Client: Which surface of the target does the binder cover?

Consultant: A patch of strand, loop and helix on a predicted RNase H-fold nuclease of the HicB family from Paraburkholderia, possibly one domain of it. Every structure and outcome here comes from computation, with nothing measured.

Client: The target sequence is: MNILTIDNHRAVVTYDPDTDMLRGEFLGLNGGADFYASDIPTLKAEGSRSLAAFLEVCKENGIDPFRHFSGRFNARINPELHARAVETAAAEGISLNQLIERAIEHEVMT

The binder is a nanobody, numbered sequentially along its chain, and starts as: EVQLQASGGGLVQAGGSLRLSCAASGSNIFVQRMAWYRQSPGKERELVAKSFGAVTYEADSVKGRFTISNDAAKNTVDLQMNSLKPEDTAVYYCNARLNPLVGNIFVREDVWGQGTQVTVSS

Backbone model:
Amino acid sequence: MNILTIDNHRAVVTYDPDTDMLRGEFLGLNGGADFYASDIPTLKAEGSRSLAAFLEVCKENGIDPFRHFSGRFNARINPELHARAVETAAAEGISLNQLIERAIEHEVMT
Amino acid sequence: EVQLQASGGGLVQAGGSLRLSCAASGSNIFVQRMAWYRQSPGKERELVAKSFGAVTYEADSVKGRFTISNDAAKNTVDLQMNSLKPEDTAVYYCNARLNPLVGNIFVREDVWGQGTQVTVSS
């Protein structure tokens, strides 16, 4: 995964075959701000510009520019798996939430 | 509701010029990038030019002849086409990445215009 930090914000960098350029897209925004360039210094400058434009539009409209993750979500899973997860958590002396967090961490960490 | 309006096509003799214009309309939109594509009969749609911030792209087949420019205040993008050739004959489509405000979030949306015919005679 190719991550670039611009003005303390993370962006994913990918190759765009349509233009033979680098494409960046900021993570965690309440919307999208992508940017393009043929080299890294120019890409960083365009990223700064794109982010600033997005933030200004958010300010003008009274919108929080960033997505926030509370750590709360709803899931719907197979009932037998749900029962197994409850039993496993109890056997290990942890909460169901703790079991789920560990399982998710295992799946998303490299 | 977001719409793109393309204009400026027509018939021109080889060596001539045309200026295409594309305007994005709708309330509370943020235009992230705009582009021009073209499609000749029997061929796939191809990218002609893109404008994203201060960076522009023109395809090799039109570089030096076509210039893309934008007016962020009017949410418009123009394609100045000079030294036109018969092979530039196509339907030209504008495309935009827009961020219309829906409720309290900006929703990313790719929108296409209806196209405008450009015909270059020998």

What does Phe30Leu + Phe52Ser + Ala54Arg do?

Consultant: It scores above the start, which has no reliable placement, and becomes the current lead. In CDR1, Leu30 rests against the target's helical Phe54 and Val57. In CDR2, Ser52 meets target Tyr36, while Arg54 hydrogen-bonds through its backbone to target Glu46, despite lying beside the like-charged Arg49. No single swap can take the credit.

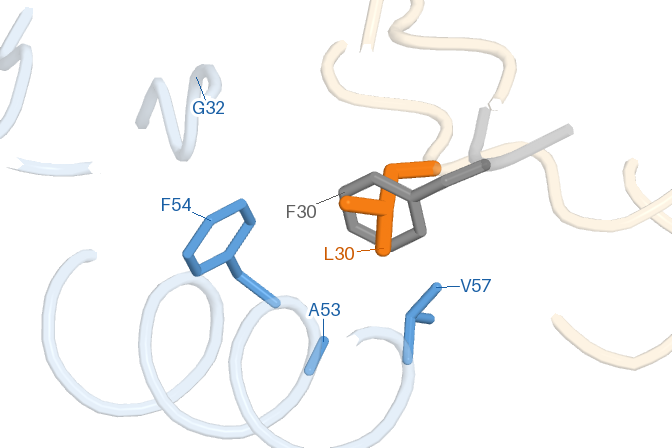
Phe30Leu near target Ala53, Phe54 and Val57, with the old side chain gray, the new one orange and target residues blue. These views use one predicted model apiece and draw its polar contacts as dashes; some don't hold up in repeat predictions, and the text doesn't count them.

Client: And Gln32Ile + Arg33Tyr + Arg108Gln?

Consultant: This comes out far ahead in the prediction and is the new current lead. Ile32 gives up glutamine's hydrogen bonds but stays against target Ala33 and Asp34. Tyr33 replaces arginine against target Tyr36, an aromatic pairing. In CDR3, Gln108 loses salt bridges to target Glu25 and Asp34, yet escapes the like-charged Arg23. Nonpolar contact may matter more here than those polar bonds.

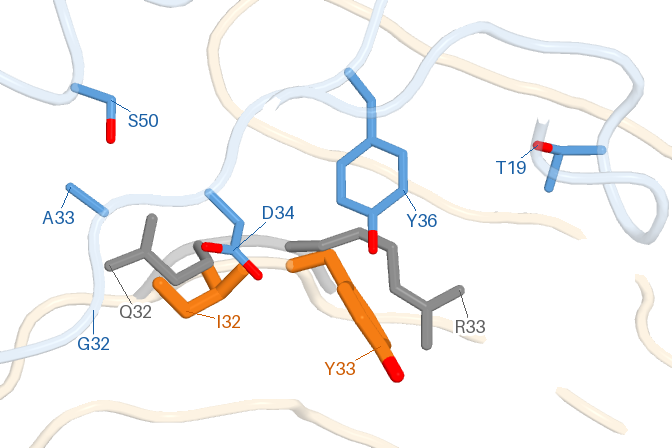
Gln32Ile and Arg33Tyr with target Gly32, Ala33, Asp34, Tyr36 and Ser50.

Client: What about Val55Thr + Phe106Leu + Val107Glu?

Consultant: It scores far below the current lead. The binder shifts, and Thr55 only grazes Glu46, where valine also covered target Met21, Tyr36 and Ala37. Leu106 loses phenylalanine's hold on target Gly31, Phe54, Val57 and Cys58. Binder position 107 makes no lasting contact either way.

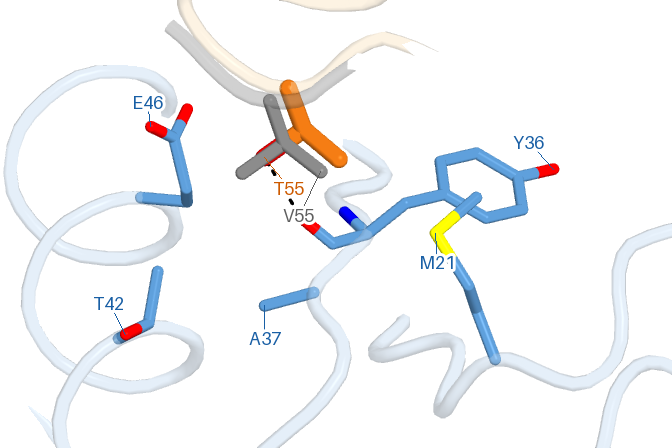
Val55Thr beside target Met21, Tyr36, Ala37 and Glu46.

Client: Suppose we take Val55Thr + Ile105Tyr + Phe106Leu.

Consultant: That comes out behind in the prediction. Thr55 now touches target Met21 and hydrogen-bonds to the backbone of Tyr36, while Tyr105 merely brushes target Asn30. Leu106 reaches target Phe54 and Ile63 but misses Val57 and Cys58, suggesting that leucine fills this hydrophobic patch less well than a ring.

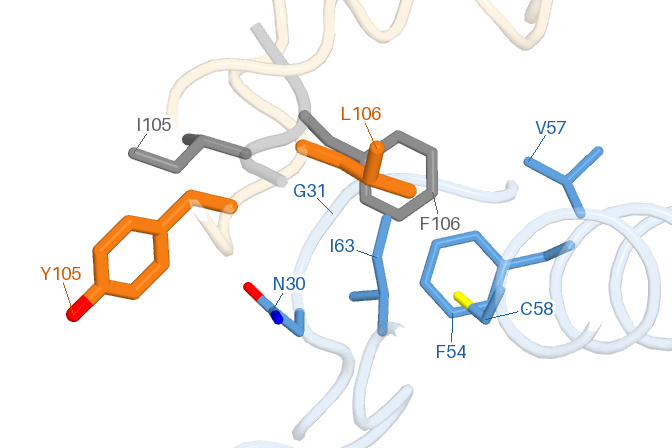
Phe106Leu and Ile105Tyr near target Asn30, Phe54, Val57, Cys58 and Ile63.

Client: How does Lys50Tyr + Gly53Leu + Tyr57Trp fare?

Consultant: Far below the current lead, with no dependable placement. Lys50 had a salt bridge to target Asp16, Gly53 skimmed Glu46, and Tyr57 lay against Thr19. This much added bulk may crowd CDR2.

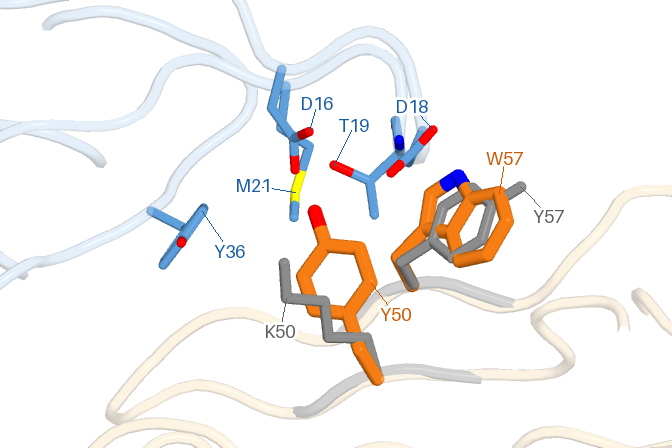
Lys50Tyr and Tyr57Trp, laid onto the earlier design's pose, with target Asp16, Thr19 and Tyr36.

Client: And Leu101Tyr + Phe106Ala + Gln108Ser?

Consultant: The prediction puts it far behind. Ala106 no longer reaches the target helix. Tyr101 moves from target Asn61 onto Phe54 and Val57, keeping Ile63, but apparently cannot replace the missing ring. Ser108, like glutamine, just skims target Gly32.

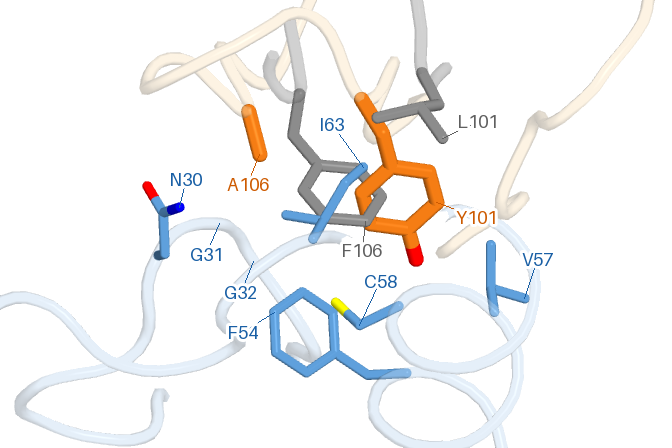
Phe106Ala and Leu101Tyr with target Gly31, Phe54, Val57 and Ile63.

Client: What happens with Asn28Thr + Ile32Phe + Tyr33Lys?

Consultant: It scores far below the current lead. Thr28 loses a faint touch on target Asn61, Phe32 adds contact with target Gly32, and Lys33 still meets target Tyr36. Losing the aromatic pairing may hurt, but the contacts do little to explain so large a drop.

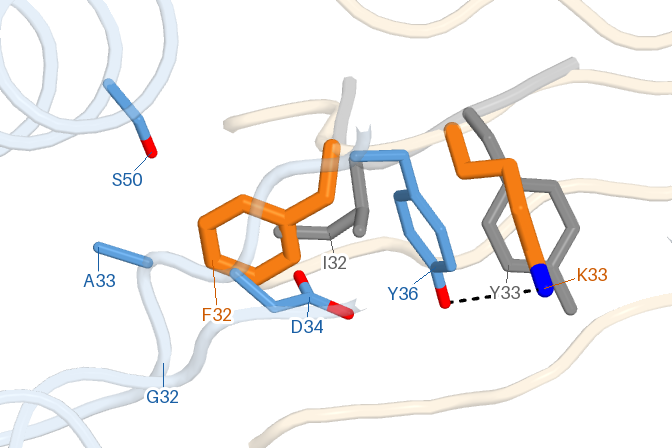
Ile32Phe and Tyr33Lys beside target Gly32, Ala33, Asp34 and Tyr36.

Client: How about Arg54Ala + Val55Thr + Gln108Arg?

Consultant: This trial comes out behind in the prediction. Ala54 keeps the backbone bond to target Glu46 and removes the charge beside Arg49. Thr55 bonds to the target's Tyr36 backbone, and Arg108 regains salt bridges to Glu25 and Asp34. These look favorable, though the binder's Ile32 loses target Ala33 and its framework Leu47 loses Asp18. Extra salt bridges evidently guarantee nothing.

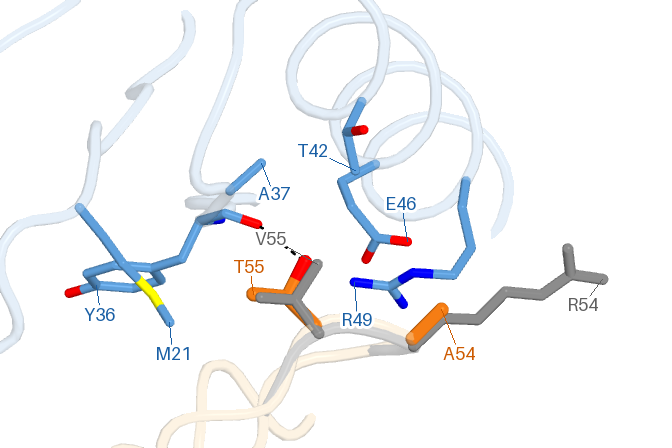
Val55Thr and Arg54Ala with target Met21, Tyr36, Glu46 and Arg49.

Client: What of Ser52Gln + Tyr57Asn + Gln108His?

Consultant: It scores far below, and its placement is uncertain. Ser52 sat against target Tyr36, where glutamine may not fit, and Asn57 lacks the ring that covered target Thr19. Gln108 had little contact to lose.

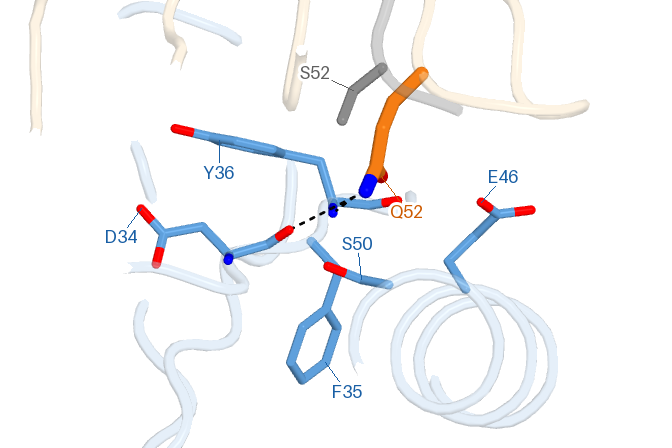
Ser52Gln near target Asp34, Phe35 and Tyr36.

Client: And Asn28Glu + Ser52Arg + Leu101Ile?

Consultant: Far behind in the prediction, again without a trustworthy placement. Asn28 and Leu101 both lay by target Asn61. This trial and the previous one both enlarge the binder's Ser52, hinting at limited room beside target Tyr36, although neither isolates that swap.

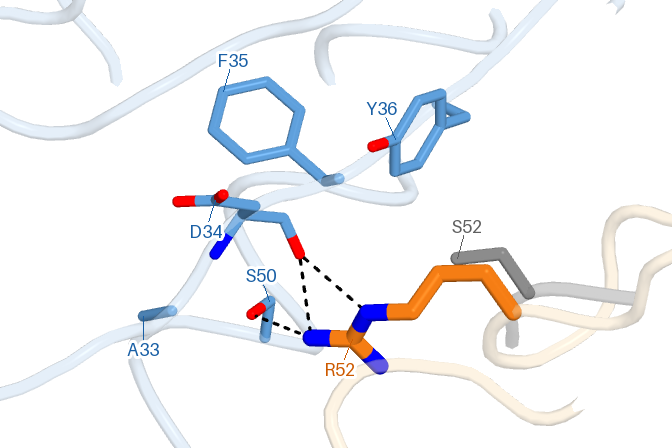
Ser52Arg near target Asp34, Phe35 and Tyr36.

Client: What comes of Leu30Arg + Arg54Glu + Val55Thr?

Consultant: It scores far below the current lead and finds no convincing position. Arg30 puts a charge where leucine met the target's nonpolar Ala53, Phe54 and Val57. Glu54 brings an acid near target Glu46, and Thr55 adds polarity by Met21. Either new charge could be responsible.

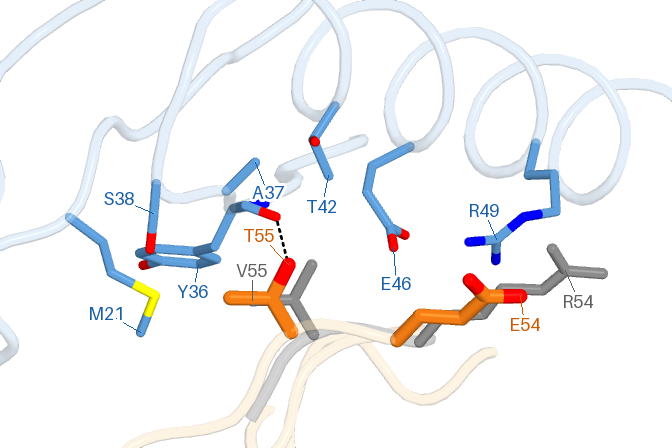
Val55Thr and Arg54Glu with target Met21, Tyr36, Glu46 and Arg49.

Client: How does Leu30Glu + Gly53Arg + Leu101Pro do?

Consultant: It comes out far behind in the prediction. The binder moves, with Glu30 leaving the target helix and Pro101 leaving target Asn61 and Ile63. Arg53 forms a salt bridge with target Glu46 but sits by Arg49, and the binder's Arg54 loses its backbone bond. The lost hydrophobic contacts probably outweigh the new bridge.

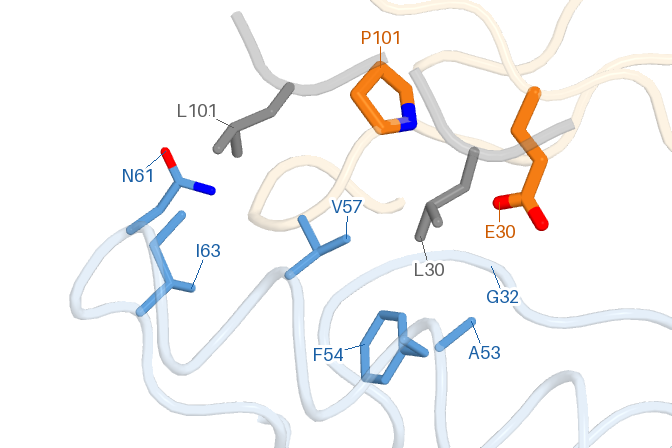
Leu30Glu and Leu101Pro with target Phe54, Val57, Asn61 and Ile63.

Client: And Val55Thr + Pro100Val + Asn104Lys?

Consultant: This scores above the current lead and replaces it. Thr55 keeps valine's contact with target Met21 and Tyr36, gives up Ala37 and Glu46, and hydrogen-bonds to the Tyr36 backbone. Val100 makes no lasting contact, and Lys104 only brushes the target. The binder's Phe106 gains target Asn30, while its Lys50 loses the Asp16 salt bridge. Since Thr55 also appears in losing trials, the gain may depend on the CDR3 swaps, perhaps through loop shape.

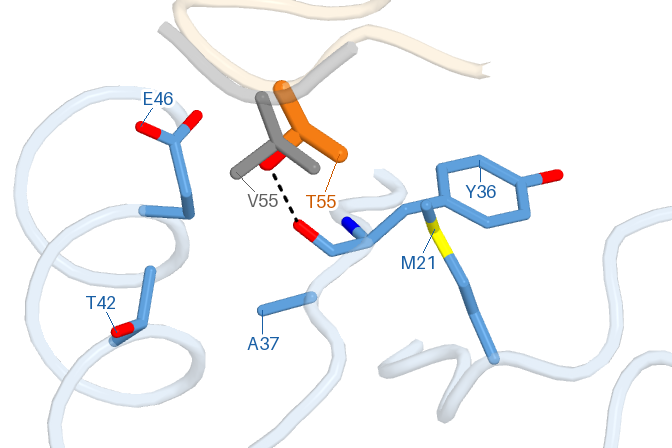
Val55Thr beside target Met21, Tyr36, Ala37 and Glu46.

Client: What about Leu30Glu + Thr55Ile + Tyr57Arg?

Consultant: It scores far below the new current lead. Glu30 retains target Val57 but loses Phe54, and Ile55 cannot make threonine's hydrogen bond. Arg57 stays against target Thr19 and Met21, adding a bond to the Thr19 backbone and a salt bridge to Asp20, seemingly too little compensation.

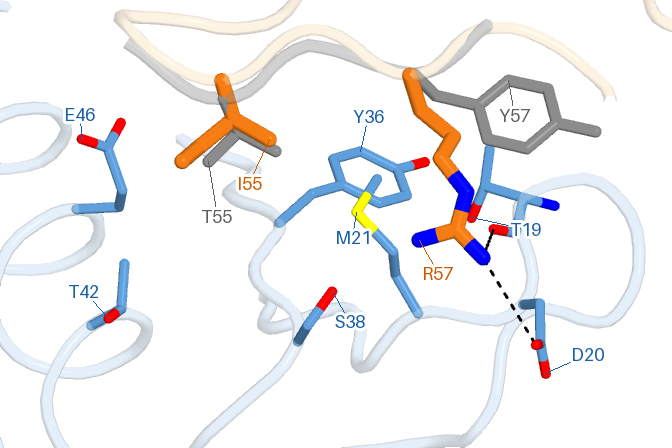
Thr55Ile and Tyr57Arg with target Thr19, Asp20, Met21 and Tyr36.

Client: And Thr55Ile + Asn99Arg + Lys104Ala?

Consultant: Far behind in the prediction. Ile55 loses target Tyr36, touching Ala37 and Glu46 instead. Arg99 trades asparagine's hydrogen bond to the target's Gly32 backbone for salt bridges to Glu25 and Asp34, close to the like-charged Arg23. Ala104 stays peripheral. The lost bonds to the target backbone are a plausible cause.

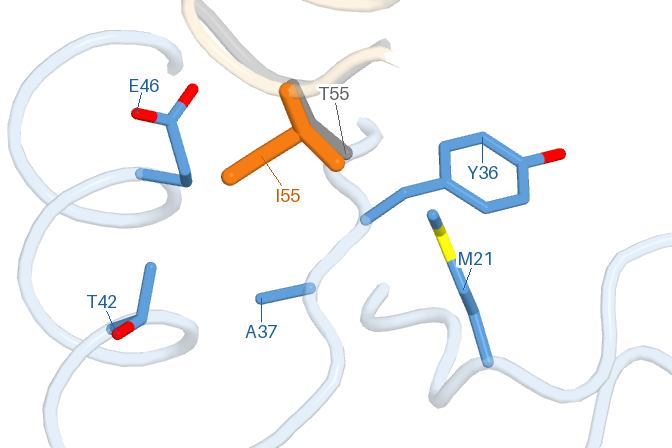
Thr55Ile beside target Met21, Tyr36, Ala37 and Glu46.

Client: How does Arg54Glu + Asn99Met + Gln108Glu turn out?

Consultant: It scores far below the current lead. Glu54 keeps the backbone bond to target Glu46 but loses contact with Arg49. Met99 touches target Gly31 and Gly32 without asparagine's hydrogen bond, and Glu108 sits near target Asp34, where repulsion is likely.

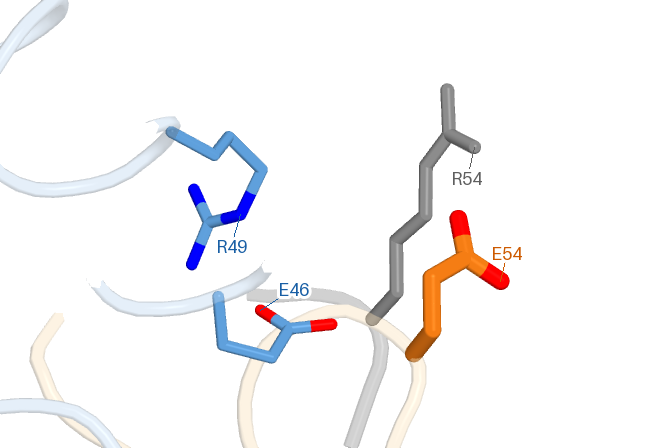
Arg54Glu with target Glu46 and Arg49.

Client: Which design is best overall?

Consultant: The one carrying Phe30Leu + Gln32Ile + Arg33Tyr + Phe52Ser + Ala54Arg + Val55Thr + Pro100Val + Asn104Lys + Arg108Gln. It scores far above the start, with a confidently predicted interface: EVQLQASGGGLVQAGGSLRLSCAASGSNILVIYMAWYRQSPGKERELVAKSSGRTTYEADSVKGRFTISNDAAKNTVDLQMNSLKPEDTAVYYCNARLNVLVGKIFVQEDVWGQGTQVTVSS

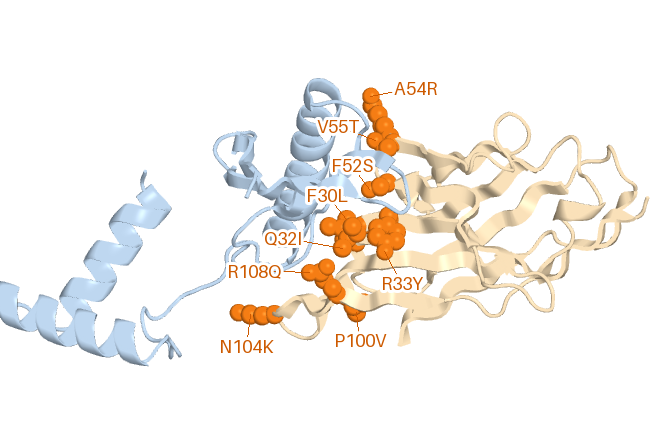
The whole final complex, with the target pale blue, the binder pale orange and side chains that differ from the start as orange spheres.

Client: So what does this target want from a binder?

Consultant: The predictions favor hydrophobic cover for the target's Phe54, Val57, Cys58 and Ile63, supplied by an aromatic at binder position 106 and leucines at 30 and 101. Around target Tyr36 and Met21, they favor the binder's Tyr33, Lys50 and Tyr57, a small residue at 52, and threonine or valine at 55. Ile32 and hydrogen-bonding Asn99 meet the target's Gly32 loop, while Arg54 bonds through its backbone to target Glu46.

They disfavor charge at binder position 30, bulk at 52 or 53, an acid at 54, shrinking Phe106, and chasing salt bridges to target Glu25 and Asp34. Because the swaps come in groups, each of these preferences remains an inference.